Replacements in a nanobody directed at RuvC

A helical methionine, contacted by aromatic side chains of the starting nanobody, marked the site on bacterial crossover junction endodeoxyribonuclease RuvC, the enzyme that resolves Holliday junctions. The site extended across neighbouring helices and loops to a strand. All structures and affinity changes here were computed, and none was measured.

Target sequence: MNRIILGVDPGSRATGYGLIAATGESLLHLESGFIALPAQLSHSQRLARIYQRLESLISRYNPEALAVEAVFLAHNVQSALKLGQVRGVVLLAAGQADIPVFEYSPLTLKKAIVGYGQATKTQVLLMVENLLGLTLNNHNTADALALSLCHHFHSRWPQRSVSPAAI

Starting nanobody: QLQLVESGGGLVQPGGSLRLSCEASGFISSKTIEGWYRQAPGKQRELVAYILSTGLTFYADSVKGRFTISRDNAKNTVYLQMNSLRPEDTAIYYCAKWVQVSKGLVEFYWGKGTPVTVSS

Predicted structure:
């Protein structure tokens, strides 16, 4: 049975997404990228663009789970609110499709993907490239794929030494 | 097909050392990651170490500084040098390998495992 997992990395300027299929001992990259949010768009237009893209991906692939990064600790309130609104759109898209959402902390993701919690973003990107046989040049895309892989390892191979975040 | 056979496990006292070997046989077209996992009784299987095709290595926090992964490509063999062993290192150790079949498709292979017991 193919298990399709959608990973989403919410960001105020770009939201990353990554879809994988896992079958037994195979990992297949389906699609990944990021949703650019040009500065000239209003905030409501940015949220709409994110929703429309996620709805399209969910309709096309019918993933069984959505993995998202746990609450981001921003330096200021405005950044935290904007990320929270983007995250709200992600949750709405999943909820409308009756898709369960799983949250993973940066620590959990890094331990699952690289093996230790102090891994750099470059190390995460490198590991995602090797786990999926890809070449990537965008950290938002890599982080989104890392979330989908992290979920797969926690749900399929629970011995990956990392527990999913409770929320 | 690709077969992985681990060896070198056994009983060792705390503070001792063991060297695990994982010999691959069969056709090997391309590899991305080779590594070691372990599973203690009643526990979940966990990552121990990775080595990439480039030679770059990664280690779990619990073994960093004590374990060393290395590779001999000519023999299709991956090693895990385990020093300063502790009772919590007791587990069945599994060799693992990711092989890129095509762009965006990777297959994962396990060995049968080799037991390691650290006790006085």
């Amino acid at each position: 049975m193919n298990r399709i997992i959608l990973g989403v990395d919410p960001g105020s300027r770009a939201t990353g997404y990554g879809l994988i299929a896992a079958t037994g001992e195979s990992l297949l990259h389906l699609e990944s990228g990021f949703i650019a949010l040009p500065a000239q768009l209003s905030h409501s237009q940015r949220l709409a663009r994110i929703y429309q893209r996620l709805e399209s991906l969910i309709s096309r692939y019918n993933p069984e789970a959505l993995a998202v990064e746990a609450v981001f600790l921003a330096h200021n309130v405005q950044s935290a609110l904007k990320l929270g609104q983007v995250r709200g759109v992600v949750l709405l898209a999943a909820g409308q499709a009756d898709i369960p959402v799983f949250e993973y902390s940066p620590l959990t993701l890094k331990k699952a993907i690289v093996g230790y919690g102090q891994a750099t973003k470059t190390q995460v990107l490198l590991m995602v490239e090797n786990l999926l046989g890809l070449t990537l040049n965008n950290h938002n895309t890599a982080d989104a794929l890392a979330l989908s892989l992290c979920h797969h390892f926690h749900s399929r191979w629970p011995q990956r030494s990392v527990s999913p975040a409770a929320i | 097909q690709l077969q992985l056979v681990e060896s070198g496990g056994g009983l060792v006292q705390p503070g001792g050392s063991l060297r695990l070997s994982c010999e691959a046989s069969g056709f090997i077209s391309s590899k991305t990651i080779e590594g070691w996992y372990r599973q203690a009784p009643g526990k979940q299987r966990e990552l121990v170490a990775y080595i990439l095709s480039t030679g770059l290595t990664f280690y779990a926090d619990s073994v960093k500084g004590r374990f060393t992964i290395s590779r001999d490509n000519a023999k299709n063999t991956v090693y895990l040098q385990m020093n300063s062993l502790r009772p919590e290192d007791t587990a069945i150790y599994y060799c693992a390998k990711w092989v890129q079949v095509s762009k965006g498709l990777v297959e994962f292979y396990w060995g049968k495992g080799t037991p390691v017991t650290v006790s006085s």

Numbering is sequential along each chain and follows no antibody scheme. Each variant carried replacements in the parent sequence, meaning the best nanobody up to that point.

1. Y50E and F58M altered CDR2, where Y50 lay against target M127 and F58 against target V114, Q123 and M127. Predicted affinity decreased sharply. The complex could not be modelled reliably, so the new contacts were unknown. Losing aromatic cover over M127 while placing a charge beside it was a plausible cause, although the replacements were not tested separately.

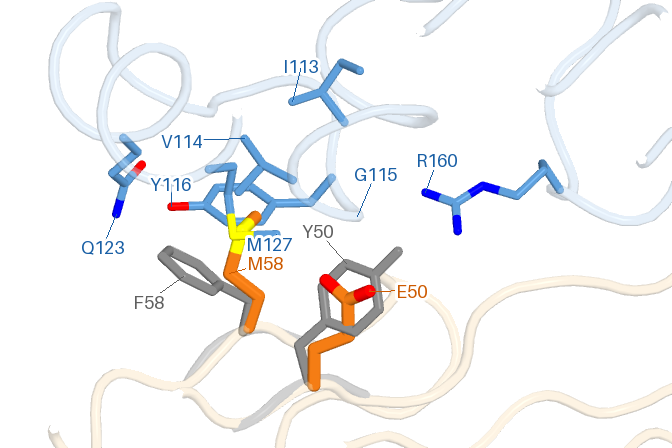
Y50E and F58M laid onto the earlier design's pose near target V114, Q123 and M127, with old side chains gray, new ones orange and target residues blue. Throughout, dashed lines are the polar contacts of just the one model drawn; some don't hold up in repeat predictions, and the text doesn't count them.

2. W98F and E107N were made in CDR3. W98 had rested on target L131, while E107 only grazed target E25 and S26. Predicted affinity increased greatly, and this variant became the parent sequence. F98 kept L131 and reached target F153, N107 hydrogen-bonded to S26, and framework Q44 bonded to the backbone of target H154. A better-fitting ring, removal of an acid near E25, or both may have contributed.

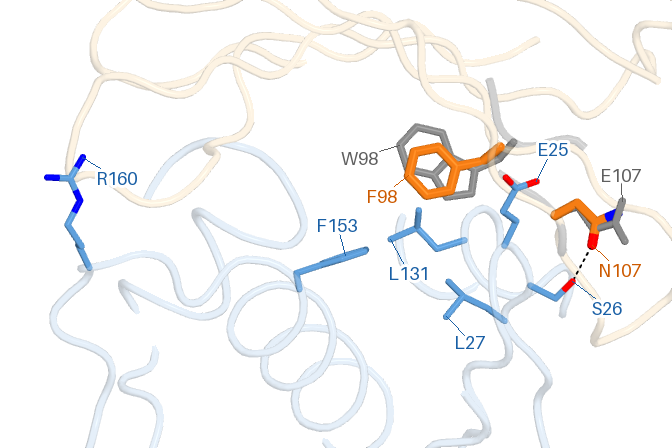
W98F and E107N with target E25, S26, L131 and F153.

3. Y50F removed a hydroxyl from the ring on target M127, and Y59R changed a residue at the fringe of target G115 and Y116. Predicted affinity was essentially unchanged, so the parent sequence was kept. F50 still met M127 and R59 remained peripheral, suggesting that the hydroxyl at position 50 was dispensable.

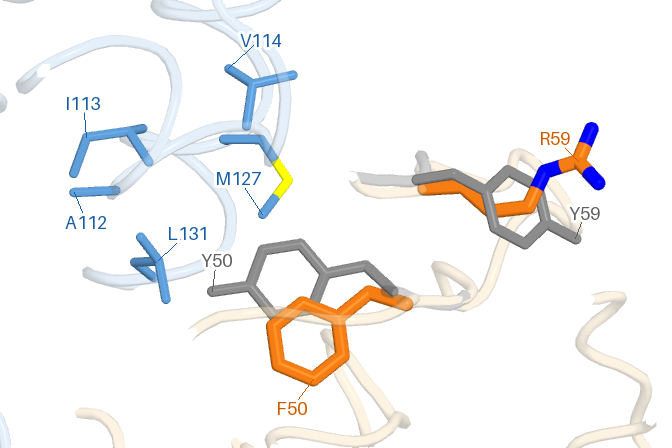
Y50F and Y59R with target V114, M127 and L131.

4. L56H replaced a CDR2 leucine that only brushed target L126. A decrease in predicted affinity followed. Histidine made similarly faint contact, while elsewhere binder N107 lost its hydrogen bond to target S26. A polar ring may suit the neighbourhood of L126 poorly, but the contacts offered no clear explanation.

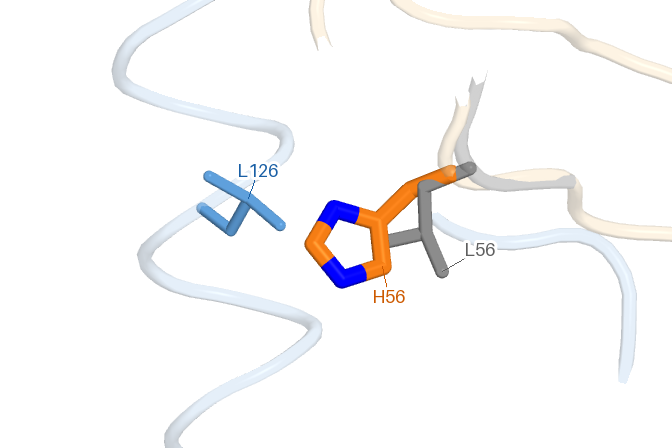
L56H beside target L126.

5. L56I was combined with S102M; the original residues had skimmed target L126 and G133, respectively. Predicted affinity stayed about level, and neither replacement was retained. I56 remained marginal, and M102 found no lasting partner. The bond from binder N107 to target S26 disappeared here too, so its loss alone was unlikely to explain variant 4.

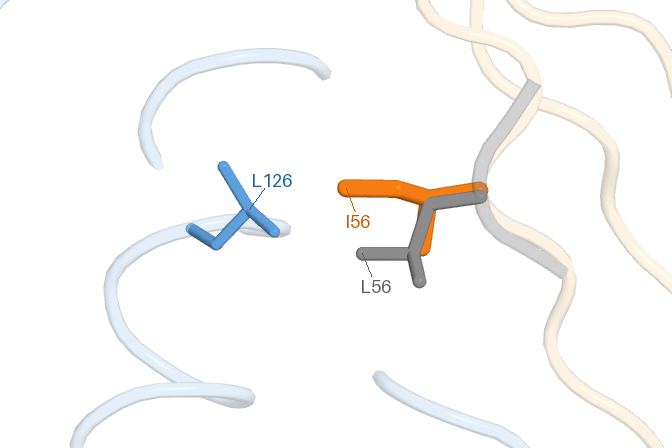
L56I beside target L126.

6. G104M added a side chain to a CDR3 glycine whose backbone hydrogen-bonded to those of target H29, L132 and G133. Predicted affinity decreased markedly. M104 kept the H29 bond and lay against H29 and target L134, but the bonds to L132 and G133 were gone. Glycine probably allowed a close approach or backbone conformation that methionine could not match.

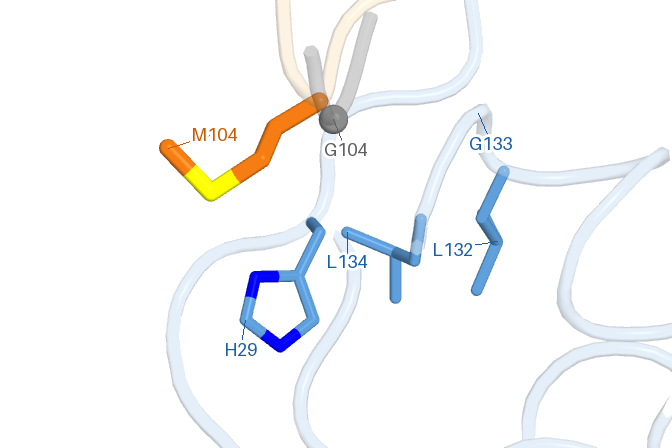
G104M among target H29, L132, G133 and L134.

7. Y59E and G104Y changed the tyrosine bordering target G115 and Y116 and the glycine bonded to target H29, L132 and G133. The result was a large decrease in predicted affinity, with no dependable binding geometry. Bulk at position 104 was the likelier cause given variant 6, though the new acid could have contributed.

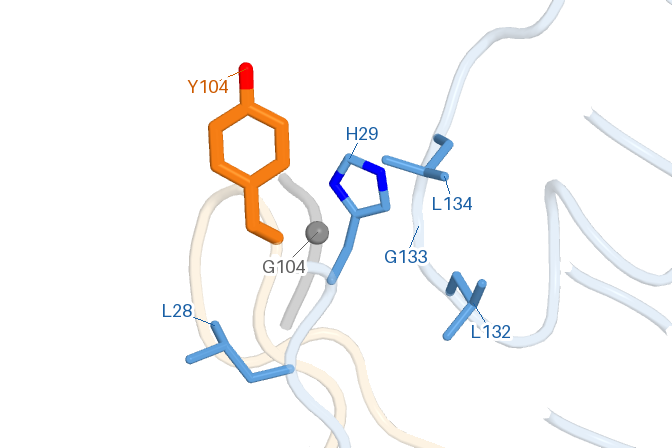
G104Y with target H29, L132 and G133.

8. N107S shortened the side chain that hydrogen-bonded to target S26. Predicted affinity showed little change, and the parent sequence stood. Serine also bonded to S26, suggesting that either small, neutral polar residue could serve beside this strand.

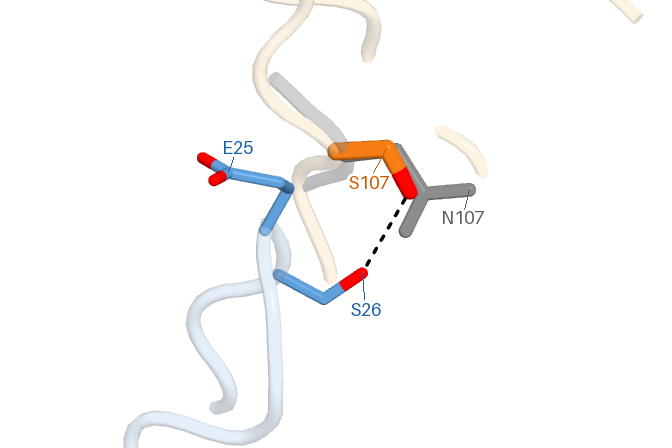
N107S next to target E25 and S26.

9. I33T replaced a CDR1 residue lying on target N130 and L131, and L105Y a CDR3 residue lying on target L28. The pair left predicted affinity about the same and was not carried forward. T33 exchanged its packing for a hydrogen bond to N130, while Y105 stayed on L28. Both replacements may have been neutral, or their effects may have cancelled.

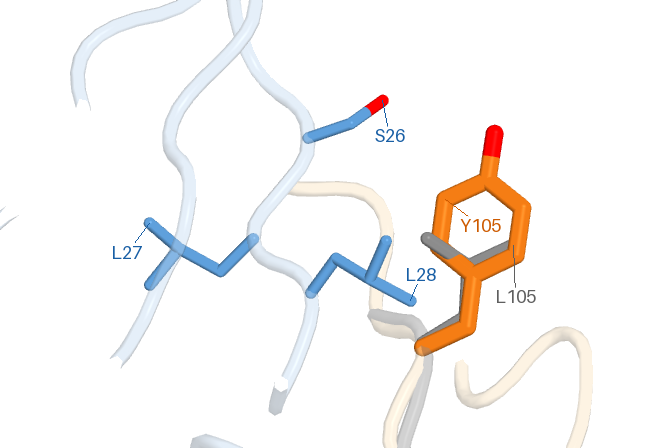
L105Y alongside target S26, L27 and L28.

10. F108L replaced a CDR3 residue that contacted target E25, S26, L27 and R156 and paired with the E25 backbone. Predicted affinity increased, making this variant the parent sequence. Leucine preserved the backbone bond and the packing on E25 and L27, but no longer met S26 or R156. No added contact explained the gain; a smaller aliphatic group may simply have fitted more easily.

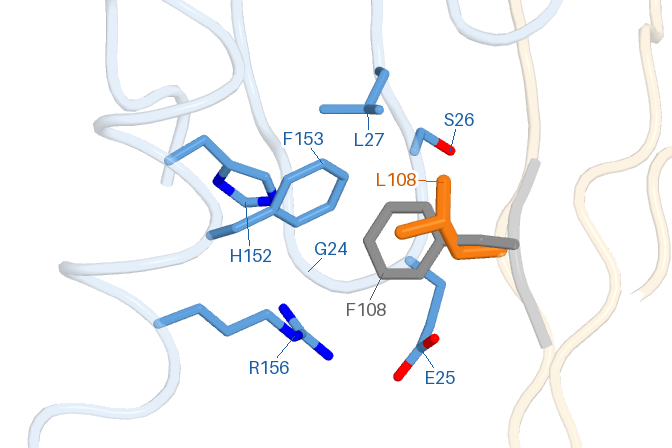
F108L with target E25, S26, L27 and R156.

11. Q100Y and V106L both enlarged CDR3 side chains. Q100 had touched target G133, while V106 sat against target L131 and L132 and bonded to the backbone of target L27. Predicted affinity decreased steeply. The new residues kept those contacts, and binder Q44 lost touch with target Q159. Crowding was possible, but the contacts did not account for so large an effect.

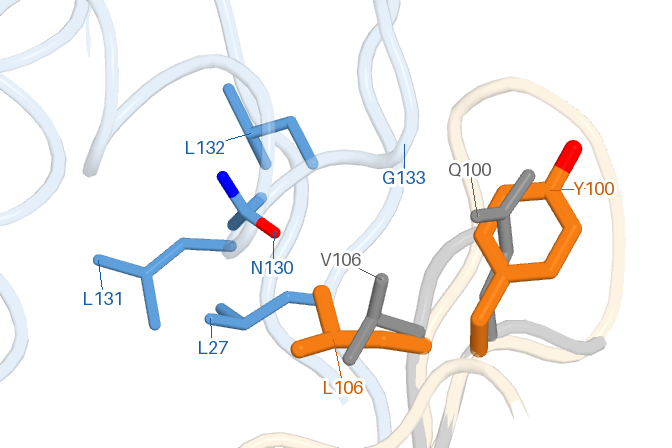
Q100Y and V106L near target L27, L131, L132 and G133.

12. F58Y added a hydroxyl to the ring covering target V114, Q123, L126 and M127, and Q100N shortened the residue on target G133. This produced a large decrease in predicted affinity. Y58 lost L126, N100 scarcely reached G133, and binder L52 parted from target N130. Added polarity on a largely nonpolar patch, the shorter reach, or both could have been responsible.

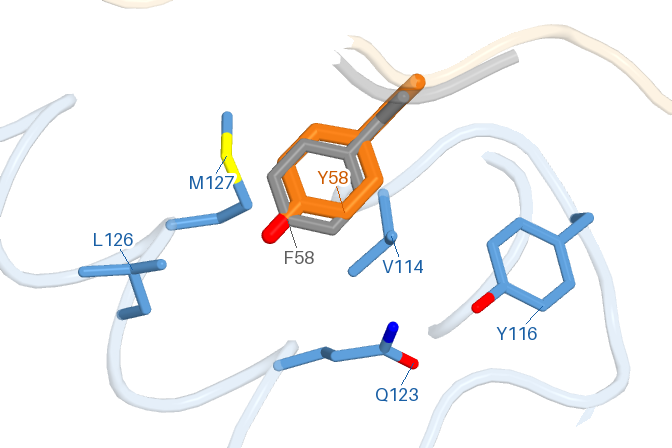
F58Y with target V114, Q123, L126 and M127.

13. V106F and L108R altered residues paired with the target backbone at L27 and E25. V106 had also contacted target L131 and L132, and L108 had leaned on E25 and L27. Predicted affinity decreased greatly. F106 shifted from L131 toward target G133, and binder G104 lost its bond to target H29. R108 formed a salt bridge with E25 but lay near the positive target R156. Loop displacement or charge repulsion may have outweighed the new ion pair.

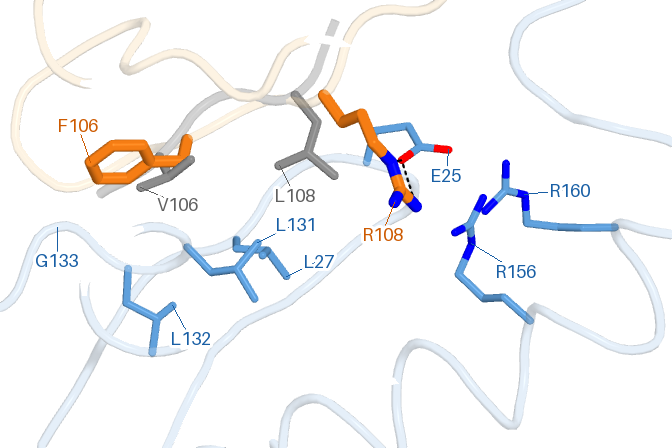
V106F and L108R with target E25, L27, L131, L132 and R156.

14. F98Y modified the ring touching target L131 and F153, while L105V trimmed the side chain on target L28. Predicted affinity decreased by a wide margin. Y98 retained L131 but lost F153, and V105 made only glancing contacts. Binder Q44 and D61 also lost bonds to the target backbone. Weaker nonpolar packing at either replaced position was a reasonable explanation.

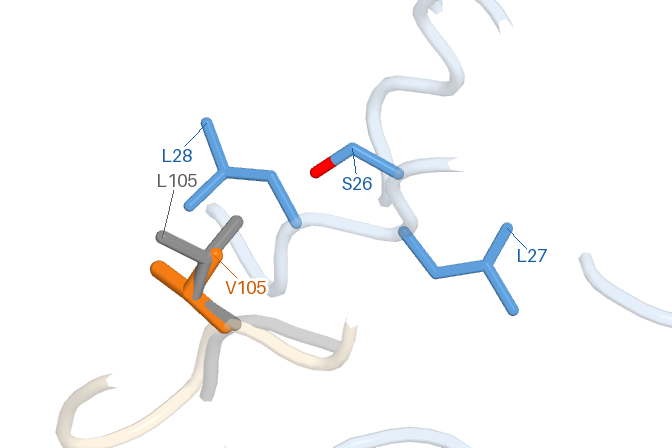
L105V alongside target S26, L27 and L28.

15. G104M was paired with N107H, replacing the glycine bonded to target H29, L132 and G133 and the asparagine bonded to target S26. Predicted affinity decreased. M104 again kept only the bond to H29, and H107 made no bond to S26. The pattern supported a need for glycine at 104, although the share due to histidine was unresolved.

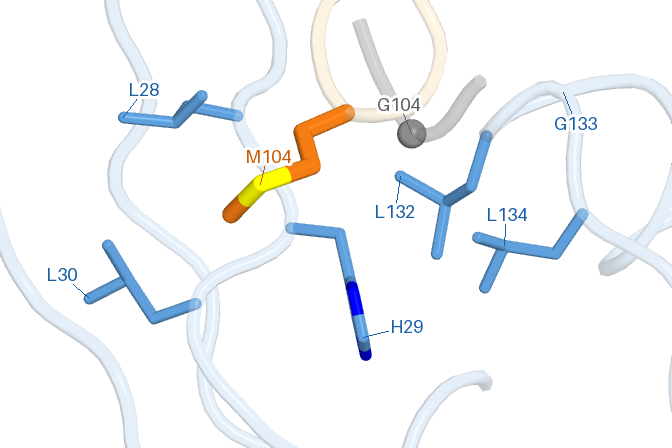
G104M near target H29, L132, G133 and L134.

16. L105Y and L108I replaced the leucine on target L28 and the leucine on target E25 and L27. An increase in predicted affinity resulted, and both were retained. The new residues kept the same partners. Elsewhere, binder T32 bonded to the backbone of target N130 and binder I33 reached target M127, while binder F98 and N107 lost their interactions with target F153 and S26. A subtle reseating of the nanobody may have helped, but neither replacement could be credited alone.

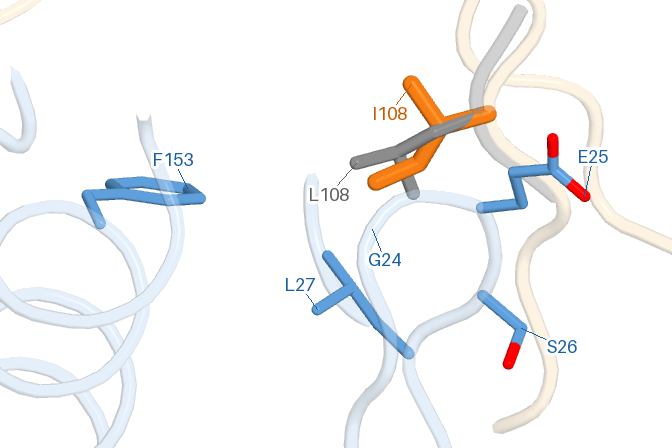
L108I with target E25, S26, L27 and F153.

Variant 16 was the best design overall, carrying W98F, L105Y, E107N and F108I relative to the start. Its predicted affinity was far higher than that of the starting nanobody, and its interface was modelled with confidence.

Final nanobody: QLQLVESGGGLVQPGGSLRLSCEASGFISSKTIEGWYRQAPGKQRELVAYILSTGLTFYADSVKGRFTISRDNAKNTVYLQMNSLRPEDTAIYYCAKFVQVSKGYVNIYWGKGTPVTVSS

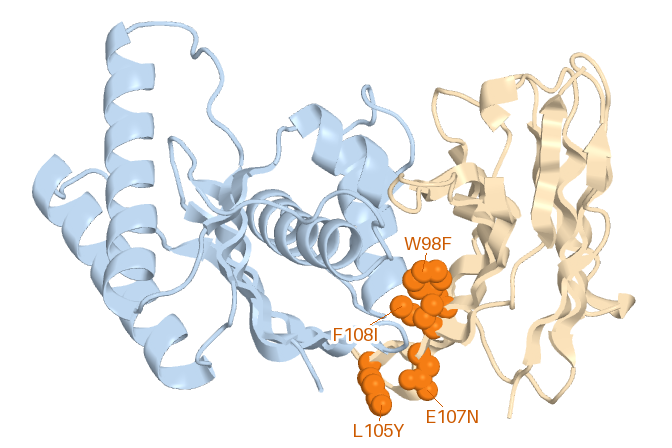
The whole final complex, with the target pale blue, the binder pale orange and side chains that differ from the start shown as orange spheres.

The predictions favored a CDR3 that ran along the target strand, with binder positions 104, 106 and 108 bonding backbone to backbone with target H29, L27 and E25. Glycine was preferred at 104, where it also bonded to target L132 and G133, and valine at 106, against target L131 and L132. Position 108 was best served by leucine or isoleucine, 105 by leucine or tyrosine reaching target L28, and 107 by asparagine or serine. Phenylalanine at 98 and glutamine at 100 accompanied the best results.

On the helical surface around target M127, the predictions favored aromatic rings at binder positions 50 and 58, with phenylalanine at 58, supported by binder I33 and L52. Framework Q44, D61 and W110 added hydrogen bonds to the target backbone in the final model.

The clearest features to avoid were a large side chain at binder position 104 and histidine at 56. Larger residues at 106, charge at 50 or 108, hydroxyl-bearing rings at 58 or 98, replacement of Q100 and valine at 105 also appeared in disfavored variants, though only alongside another replacement.